Scientist: The target, a thiamine-binding protein domain-containing protein from an Acidimicrobiaceae bacterium, reads: MLSRMRIEFTIEPWVEGGHPPYVVAAVSTAEASGLDIDLGPFGTGVEGPADELYRLVPSVLEAAMTAGAERVSLQISWVPDR

The starting nanobody, numbered sequentially rather than by an antibody scheme, reads: QVQLVESGGGLVQAGGSLRLSCTASGYGFSKYLIAWYRQAPGKERELVAAITSKRRTYYADSVKGRFTISRDNTKNTVSLQMDSLKPEDTAVYYCNALVYDPDEGTFTDFWGQGTQVTVSS

Structure prediction before any mutation:
């Protein structure tokens, strides 16, 4: 049984009231992984098995940067026991 | 199709409390990012609080410790409990819902009509 992990990515420049192409590219990539996304006001979370998230991270980073992001910040944490 | 209806605004004295509610019609409420924004006369609209589909919460610094956002997915309702109100909290408060549609590859926003909160000194 793989441990559960959460990643959260924040993509700059941040644009109020809009969703720039690099945000759409990153979110689309995360959605295509089949994992549930957790939209936040400043960033997007994804929870799931650690091995799947480790594979997802490079794809999200590449999608965002290729689509014009200036910076991607990433936080990774273990999901606490329930 | 989603409609958002706000309620709970009104006039209150400083130090008092109000509870705002935002009720969504339609399907998919459990997947929405729900936020409260406010706009005072002559000022830009600002984010007050937000709650994600996984119940993560976010608060503006000016309201931390005084306001509490919560959601009840069985009633399609998000609430904003506002305590220790100050005259500076006077504004129209708007409920906003955001969802990502993977079939369309796009985001969709929904806005309520707004509810007035007035805090007298």
């Amino acid at each position: 049984m793989l441990s559960r992990m959460r990643i959260e990515f924040t993509i700059e420049p941040w644009v109020e009231g809009g969703h720039p192409p690099y945000v759409v590219a990153a979110v689309s990539t995360a959605e295509a992984s089949g994992l549930d996304i957790d939209l936040g006001p400043f960033g997007t979370g994804v929870e799931g098995p650690a091995d799947e998230l480790y594979r997802l991270v490079p794809s999200v980073l590449e999608a965002a940067m290729t689509a014009g992001a200036e910076r991607v910040s990433l936080q990774i944490s273990w999901v606490p026991d329930r | 199709q989603v409609q958002l209806v706000e309620s709970g605004g009104g006039l209150v004295q400083a130090g008092g409390s109000l509870r705002l509610s935002c009720t969504a019609s339609g399907y998919g409420f459990s997947k929405y990012l729900i936020a409260w924004y406010r706009q005072a006369p002559g000022k830009e609209r600002e984010l007050v609080a937000a709650i994600t589909s996984k119940r993560r919460t976010y608060y503006a610094d000016s309201v931390k410790g005084r306001f509490t956002i919560s959601r009840d997915n069985t009633k399609n309702t998000v609430s904003l409990q506002m305590d220790s109100l100050k005259p500076e909290d006077t504004a129209v408060y708007y409920c906003n819902a955001l969802v990502y549609d993977p079939d369309e590859g796009t985001f969709t926003d929904f806005w309520g009509q707004g509810t007035q909160v007035t805090v007298s000194s």

What does the site look like?

Colleague: The target offers a helix carrying Val23, Val24, Val27, Ser28 and Glu31, with His19 nearby. A strand bearing Asp36, Asp38 and Leu39 leads into a loop with Pro41 and Phe42. All structures and outcomes here are computer predictions, not laboratory measurements.

Scientist: What happens with binder Lys54 to Tyr in CDR2 and Leu98 to Lys in CDR3?

Colleague: The rank holds steady, so the starting design remains the current lead. Tyr54 keeps the backbone hydrogen bond to target Asp38 and also reaches Asp36 and Glu47. Lys98 still touches target His19 but leaves Leu39.

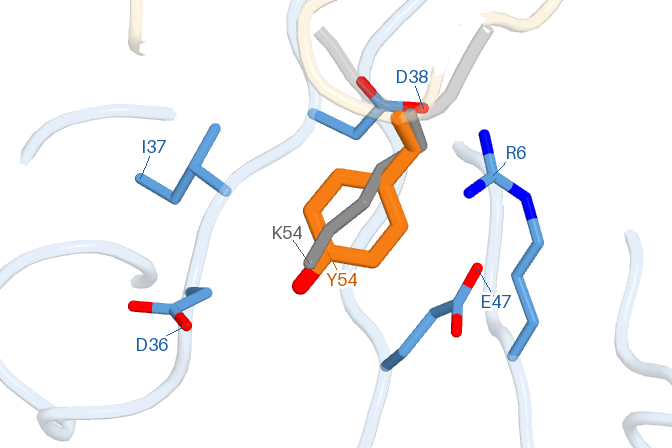
Lys54 to Tyr near target Asp36, Asp38 and Glu47, with the old side chain gray, the new one orange and target residues blue. Here and below, any dashes link polar atoms that lie close in one sampled model; some don't hold up in repeat predictions, and the text doesn't count them.

Scientist: And Pro102 to Leu in CDR3?

Colleague: Predicted binding is essentially unchanged. Either side chain rests against target Glu31, so proline's rigid ring seems dispensable.

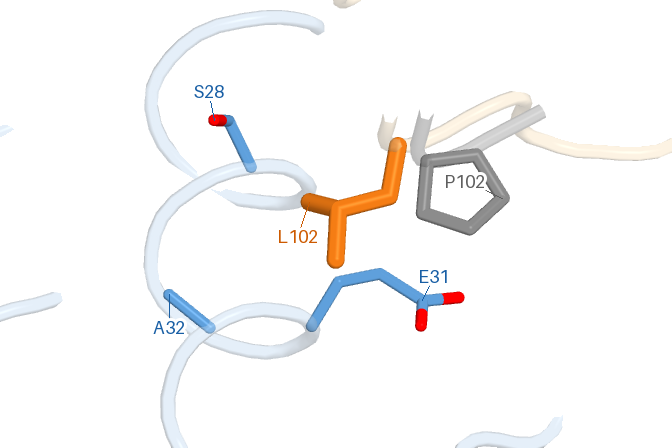
Pro102 to Leu near target Glu31.

Scientist: What about Tyr100 to Gly, in the same loop?

Colleague: It ranks far lower, and no reliable pose emerges. Tyr100 lies against target Val27 and Glu31 and hydrogen bonds to Ser28. Glycine has no side chain to cover that helix, and may also loosen the loop.

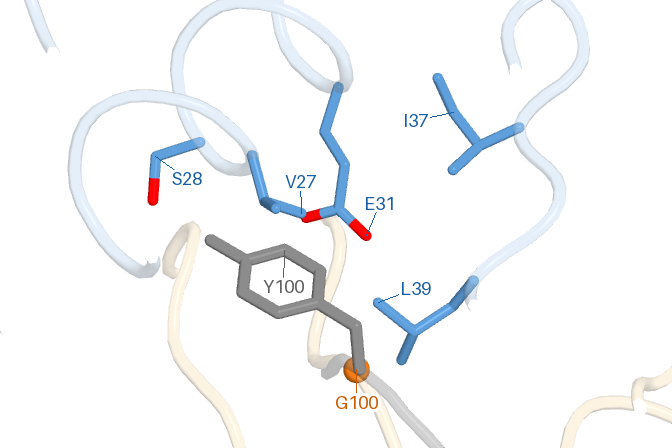
Tyr100 to Gly near target Val27, Ser28 and Glu31.

Scientist: How does Lys54 to Trp fare?

Colleague: Predicted binding is stronger, making this the current lead. Lysine contacts only target Asp38. Tryptophan keeps that backbone hydrogen bond, adds a bond to Asp36, and spreads over Arg6, Ile37, Gly45, Val46 and Glu47. Its broad ring probably suits the exposed face of these strands.

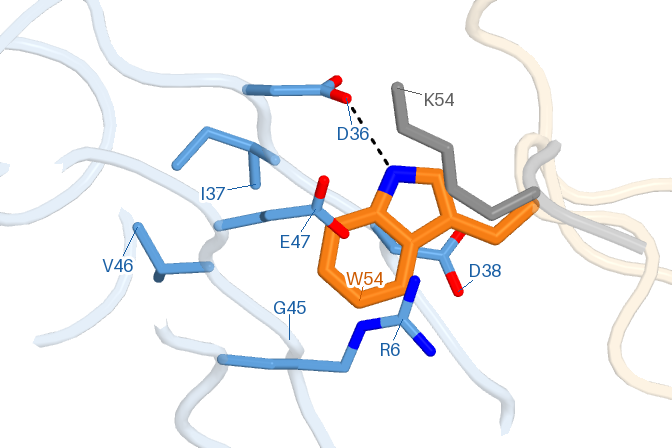
Lys54 to Trp near target Arg6, Asp36, Asp38 and Glu47.

Scientist: Take Tyr58 to Gly in CDR2 with Phe107 to Tyr in CDR3.

Colleague: That variant ranks far below the current lead. Gly58 gives up tyrosine's packing on target Pro41 and only grazes Phe42. Tyr107 keeps target Val27 and Leu39 but loses His19, Val23 and Val24, perhaps because a hydroxyl suits that greasy patch poorly. Either substitution could be responsible.

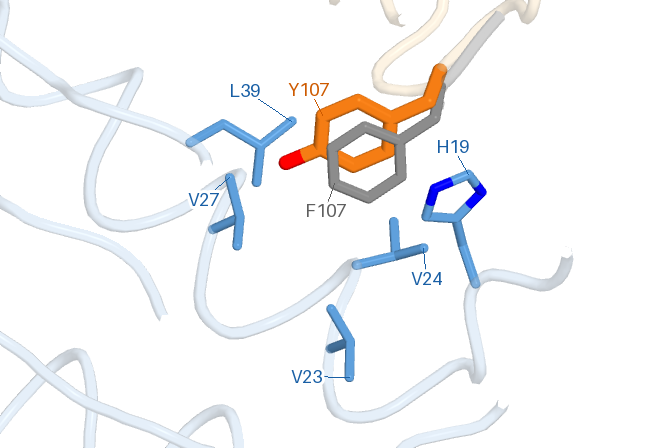
Phe107 to Tyr near target His19, Val23, Val24, Val27 and Leu39.

Scientist: Now Val99 to Arg with Tyr100 to Phe, both in CDR3?

Colleague: The pair ranks higher and becomes the current lead. Phe100 covers target Val27, Ser28 and Glu31 as tyrosine does, without the Ser28 hydrogen bond. Position 99 only brushes target Leu39 either way, so the contacts don't explain the gain.

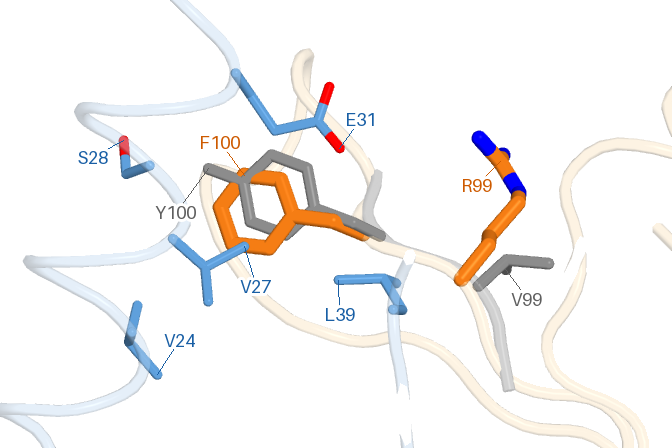
Tyr100 to Phe and Val99 to Arg near target Val27, Ser28, Glu31 and Leu39.

Scientist: What does Tyr58 to Phe do?

Colleague: It leaves the rank about level. Both rings sit against target Pro41 and Phe42, suggesting the hydroxyl adds little.

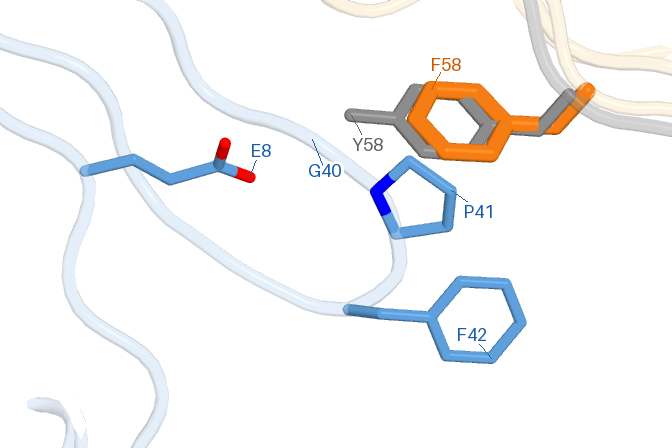
Tyr58 to Phe near target Pro41 and Phe42.

Scientist: And Leu98 to Glu with Phe107 to Leu?

Colleague: Predicted binding hardly moves, and neither is kept. Position 98 touches target His19 either way. The smaller Leu107 holds target His19, Val27 and Leu39 while releasing Val23 and Val24, and binder Phe100 slips off Val27.

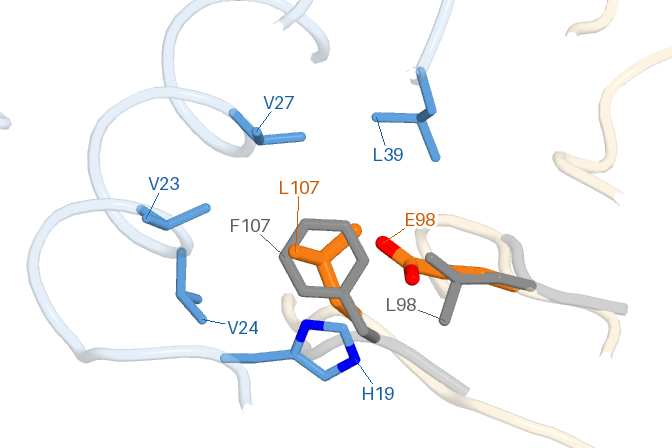
Phe107 to Leu and Leu98 to Glu near target His19, Val27 and Leu39.

Scientist: How about Arg99 to Leu with Phe100 to Tyr?

Colleague: Predicted binding is weaker, although Tyr100 restores the hydrogen bond to target Ser28. Leu99, like arginine, scarcely meets target Leu39. Arginine might help through loop shape or distant attraction to this acidic target, but the pair doesn't isolate it.

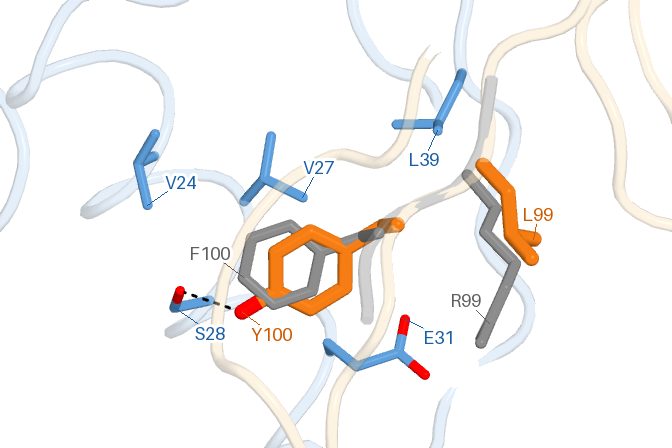
Phe100 to Tyr and Arg99 to Leu near target Ser28 and Leu39.

Scientist: What comes of Arg56 to Trp in CDR2 with Arg99 to Thr?

Colleague: This ranks lower. In the current lead, Arg56 forms salt bridges with target Glu8 and Asp38, which neutral tryptophan cannot replace. Binder Trp54 also loses its bond to target Asp36. Thr99 remains peripheral, though losing that arginine may contribute too.

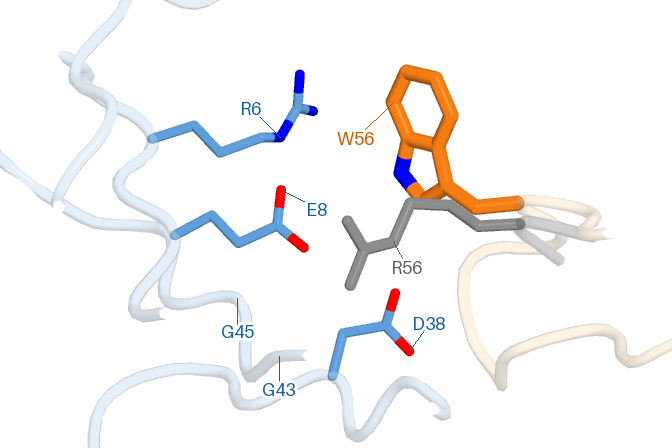
Arg56 to Trp near target Arg6, Glu8 and Asp38.

Scientist: And Leu33 to Trp in CDR1 with Arg56 to Ile?

Colleague: The rank drops sharply, with no dependable pose to inspect. Leu33 fits against target Leu39, Gly40 and Pro41, where tryptophan may be too bulky. Isoleucine also removes the charge behind Arg56's salt bridges.

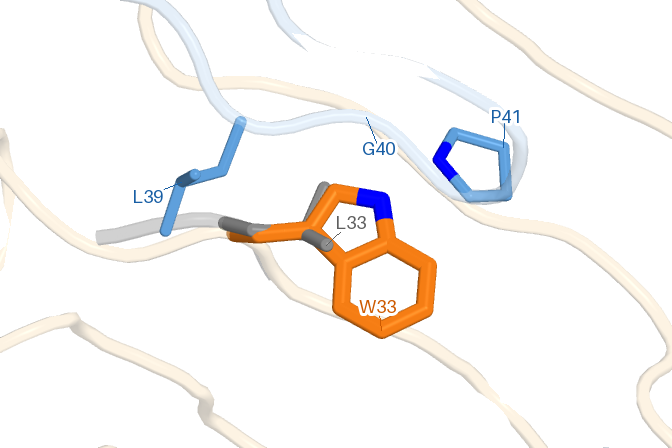
Leu33 to Trp near target Leu39, Gly40 and Pro41.

Scientist: Consider Leu98 to Lys with Phe100 to Leu.

Colleague: Weaker binding is predicted. Lys98 trades target His19 for Leu39. Leu100 touches the same helix residues as phenylalanine, though a flat ring may cover them better. The effects can't be separated here.

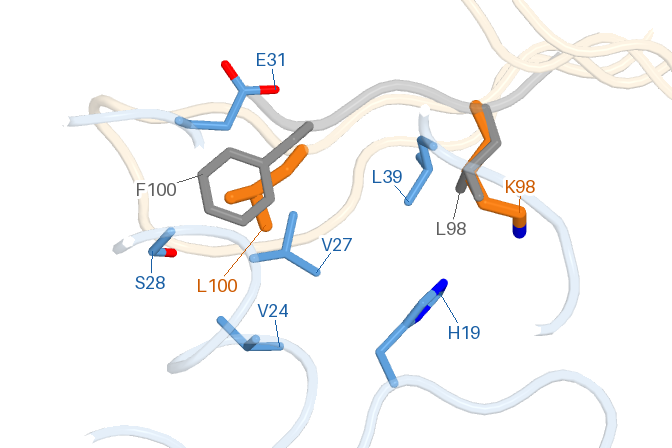
Phe100 to Leu and Leu98 to Lys near target His19, Val27, Glu31 and Leu39.

Scientist: What about Leu33 to Phe with Ala50 to Val in CDR2?

Colleague: They rank lower. Position 33 still meets target Leu39, Gly40 and Pro41, and position 50 still meets Pro41. The contacts offer no explanation, though enlarging both side chains could crowd that loop.

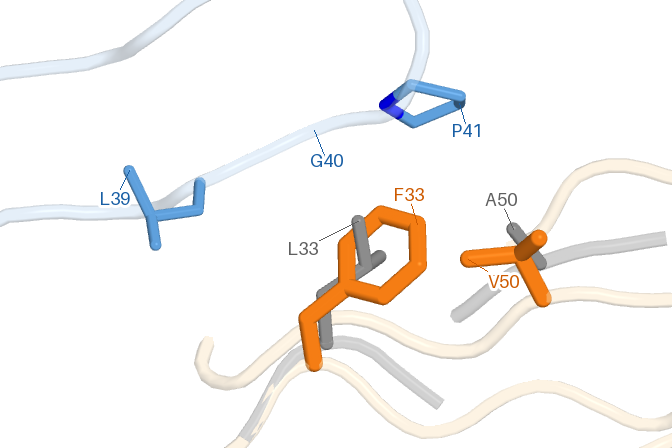
Leu33 to Phe and Ala50 to Val near target Leu39, Gly40 and Pro41.

Scientist: And Ala50 to Ile with Arg56 to Lys?

Colleague: The variant roughly ties with the current lead. Ile50 stays on target Pro41, while binder Leu33 loses Leu39 and Pro41. Lys56 keeps the salt bridge to target Glu8 but not Asp38, so retaining a positive charge may be enough.

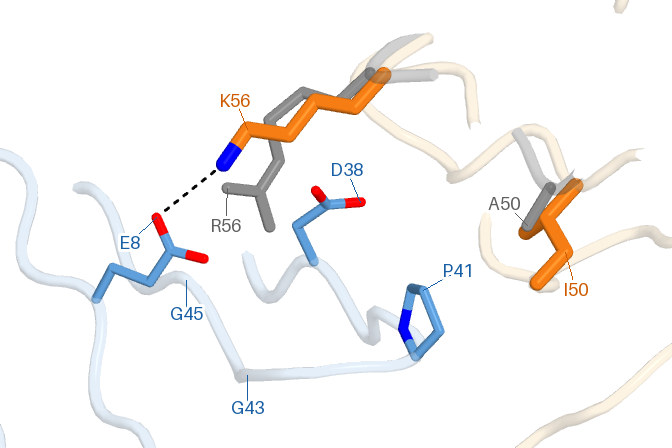
Arg56 to Lys and Ala50 to Ile near target Glu8, Asp38 and Pro41.

Scientist: What does Leu33 to Pro do alone?

Colleague: It weakens predicted binding. Proline keeps target Leu39 but misses Gly40 and Pro41. It probably lacks leucine's reach, and may constrain the binder's backbone.

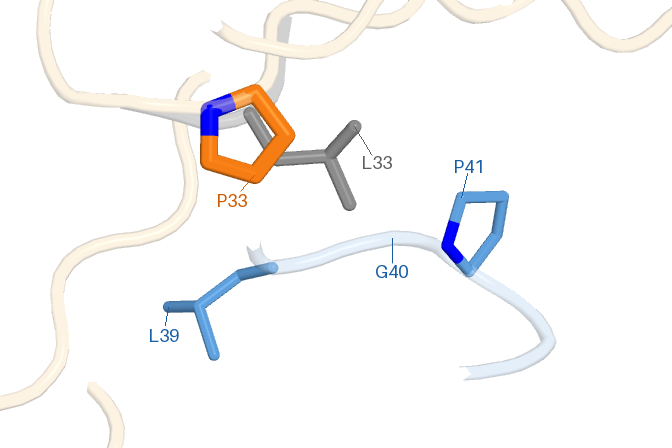
Leu33 to Pro near target Leu39, Gly40 and Pro41.

Scientist: How about Ile34 to Leu in CDR1 with Phe107 to Leu?

Colleague: This ranks higher and takes over as the current lead. Position 34 has no lasting target contact either way. Leu107 again keeps target His19, Val27 and Leu39 while releasing Val23 and Val24, and binder Asp109 gains a hydrogen bond to His19. That bond may help, but neither substitution can take sole credit.

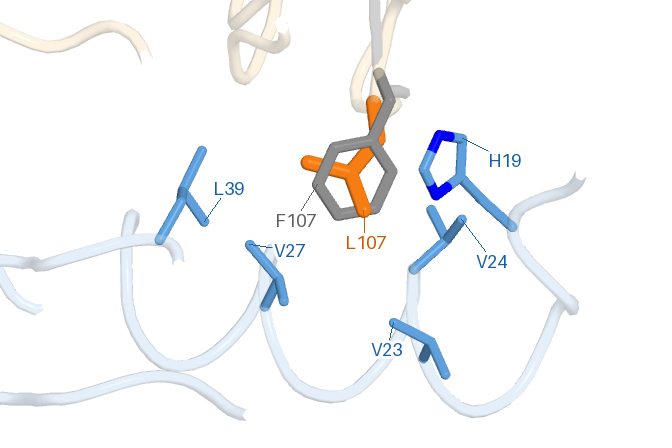
Phe107 to Leu near target His19, Val27 and Leu39.

Scientist: And Leu33 to Gly with Trp54 to Phe?

Colleague: Predicted binding is much weaker. Gly33 hardly reaches target Leu39, and binder Tyr58 comes off Pro41. Phe54 loses target Arg6, Gly45 and Val46, and lacks the ring nitrogen to bond with Asp36. Binder Arg56 also ends up beside the like-charged target Arg6.

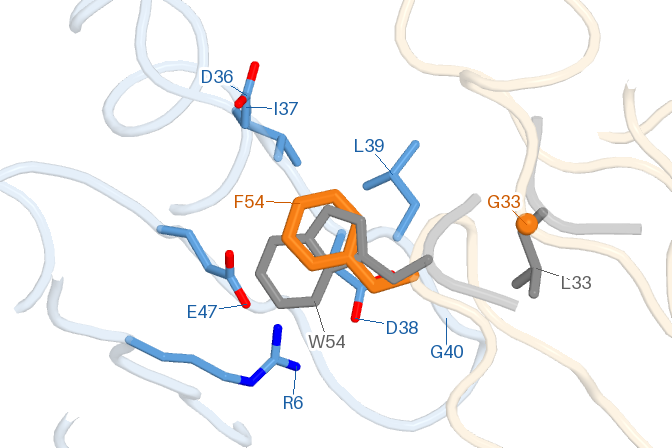
Trp54 to Phe and Leu33 to Gly near target Arg6, Asp36, Leu39 and Gly40.

Scientist: What about Ser53 to Arg in CDR2?

Colleague: The rank is much the same. Arginine keeps the backbone bond to target Asp38 but exchanges serine's side-chain bond for a salt bridge with Asp36, while binder Trp54 leaves target Ile37. Gains and losses may cancel.

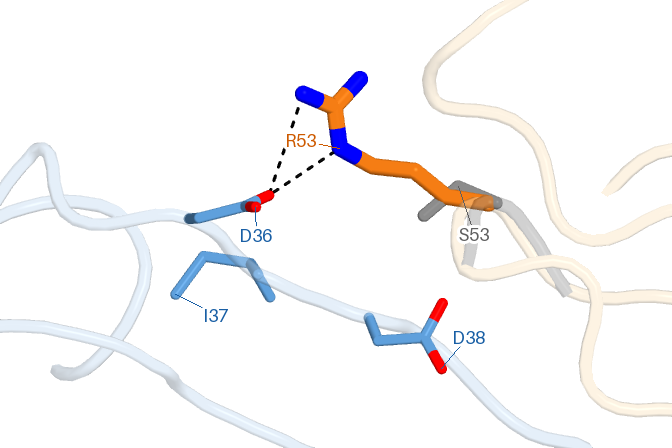
Ser53 to Arg near target Asp36 and Asp38.

Scientist: And Phe100 to Tyr by itself?

Colleague: It makes no real difference to predicted binding and isn't kept. Tyrosine regains target Val27 and the Ser28 hydrogen bond, yet either ring serves. That hints that Arg99 drives the earlier paired results, although the surrounding sequence now differs.

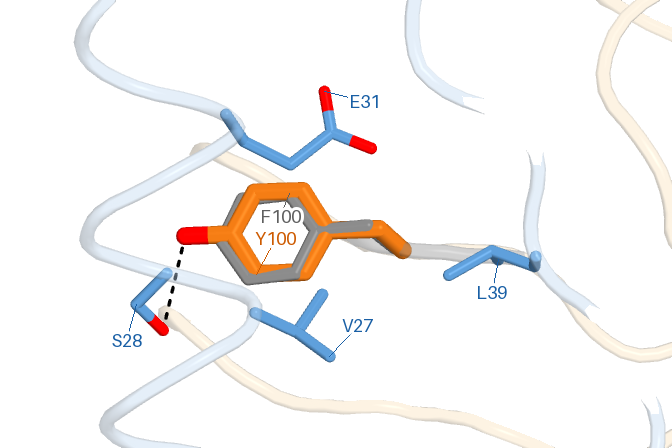
Phe100 to Tyr near target Val27, Ser28 and Glu31.

Scientist: Which design is best overall?

Colleague: The one carrying Leu34, Trp54, Arg99, Phe100 and Leu107. It ranks far above the start, with a confidently predicted interface, and reads: QVQLVESGGGLVQAGGSLRLSCTASGYGFSKYLLAWYRQAPGKERELVAAITSWRRTYYADSVKGRFTISRDNTKNTVSLQMDSLKPEDTAVYYCNALRFDPDEGTLTDFWGQGTQVTVSS

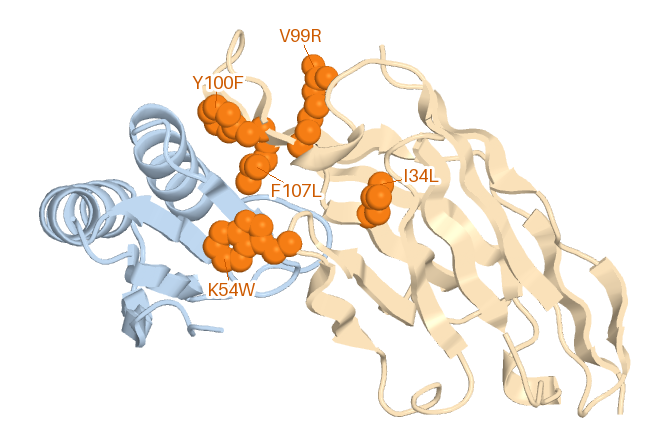
The final complex, with the target pale blue, the binder pale orange and side chains differing from the start as orange spheres.

Scientist: So what does this target want from a binder?

Colleague: In CDR2, the predictions favor tryptophan at 54 across the target's strands, a positive side chain at 56 facing Glu8 and Asp38, and an aromatic ring at 58 against Pro41 and Phe42. In CDR1, they favor leucine at 33 against target Leu39 to Pro41.

In CDR3, they favor phenylalanine or tyrosine at 100 on the target's helix, and leucine or phenylalanine at 107 by His19, Val27 and Leu39. Binder Arg99 and Leu34 are worth keeping, though neither is tested alone.

The predictions argue against glycine at binder position 100 and proline at 33. On the less certain evidence of paired substitutions, they also disfavor glycine or large rings at 33, an uncharged residue at 56, and glycine at 58 combined with tyrosine at 107.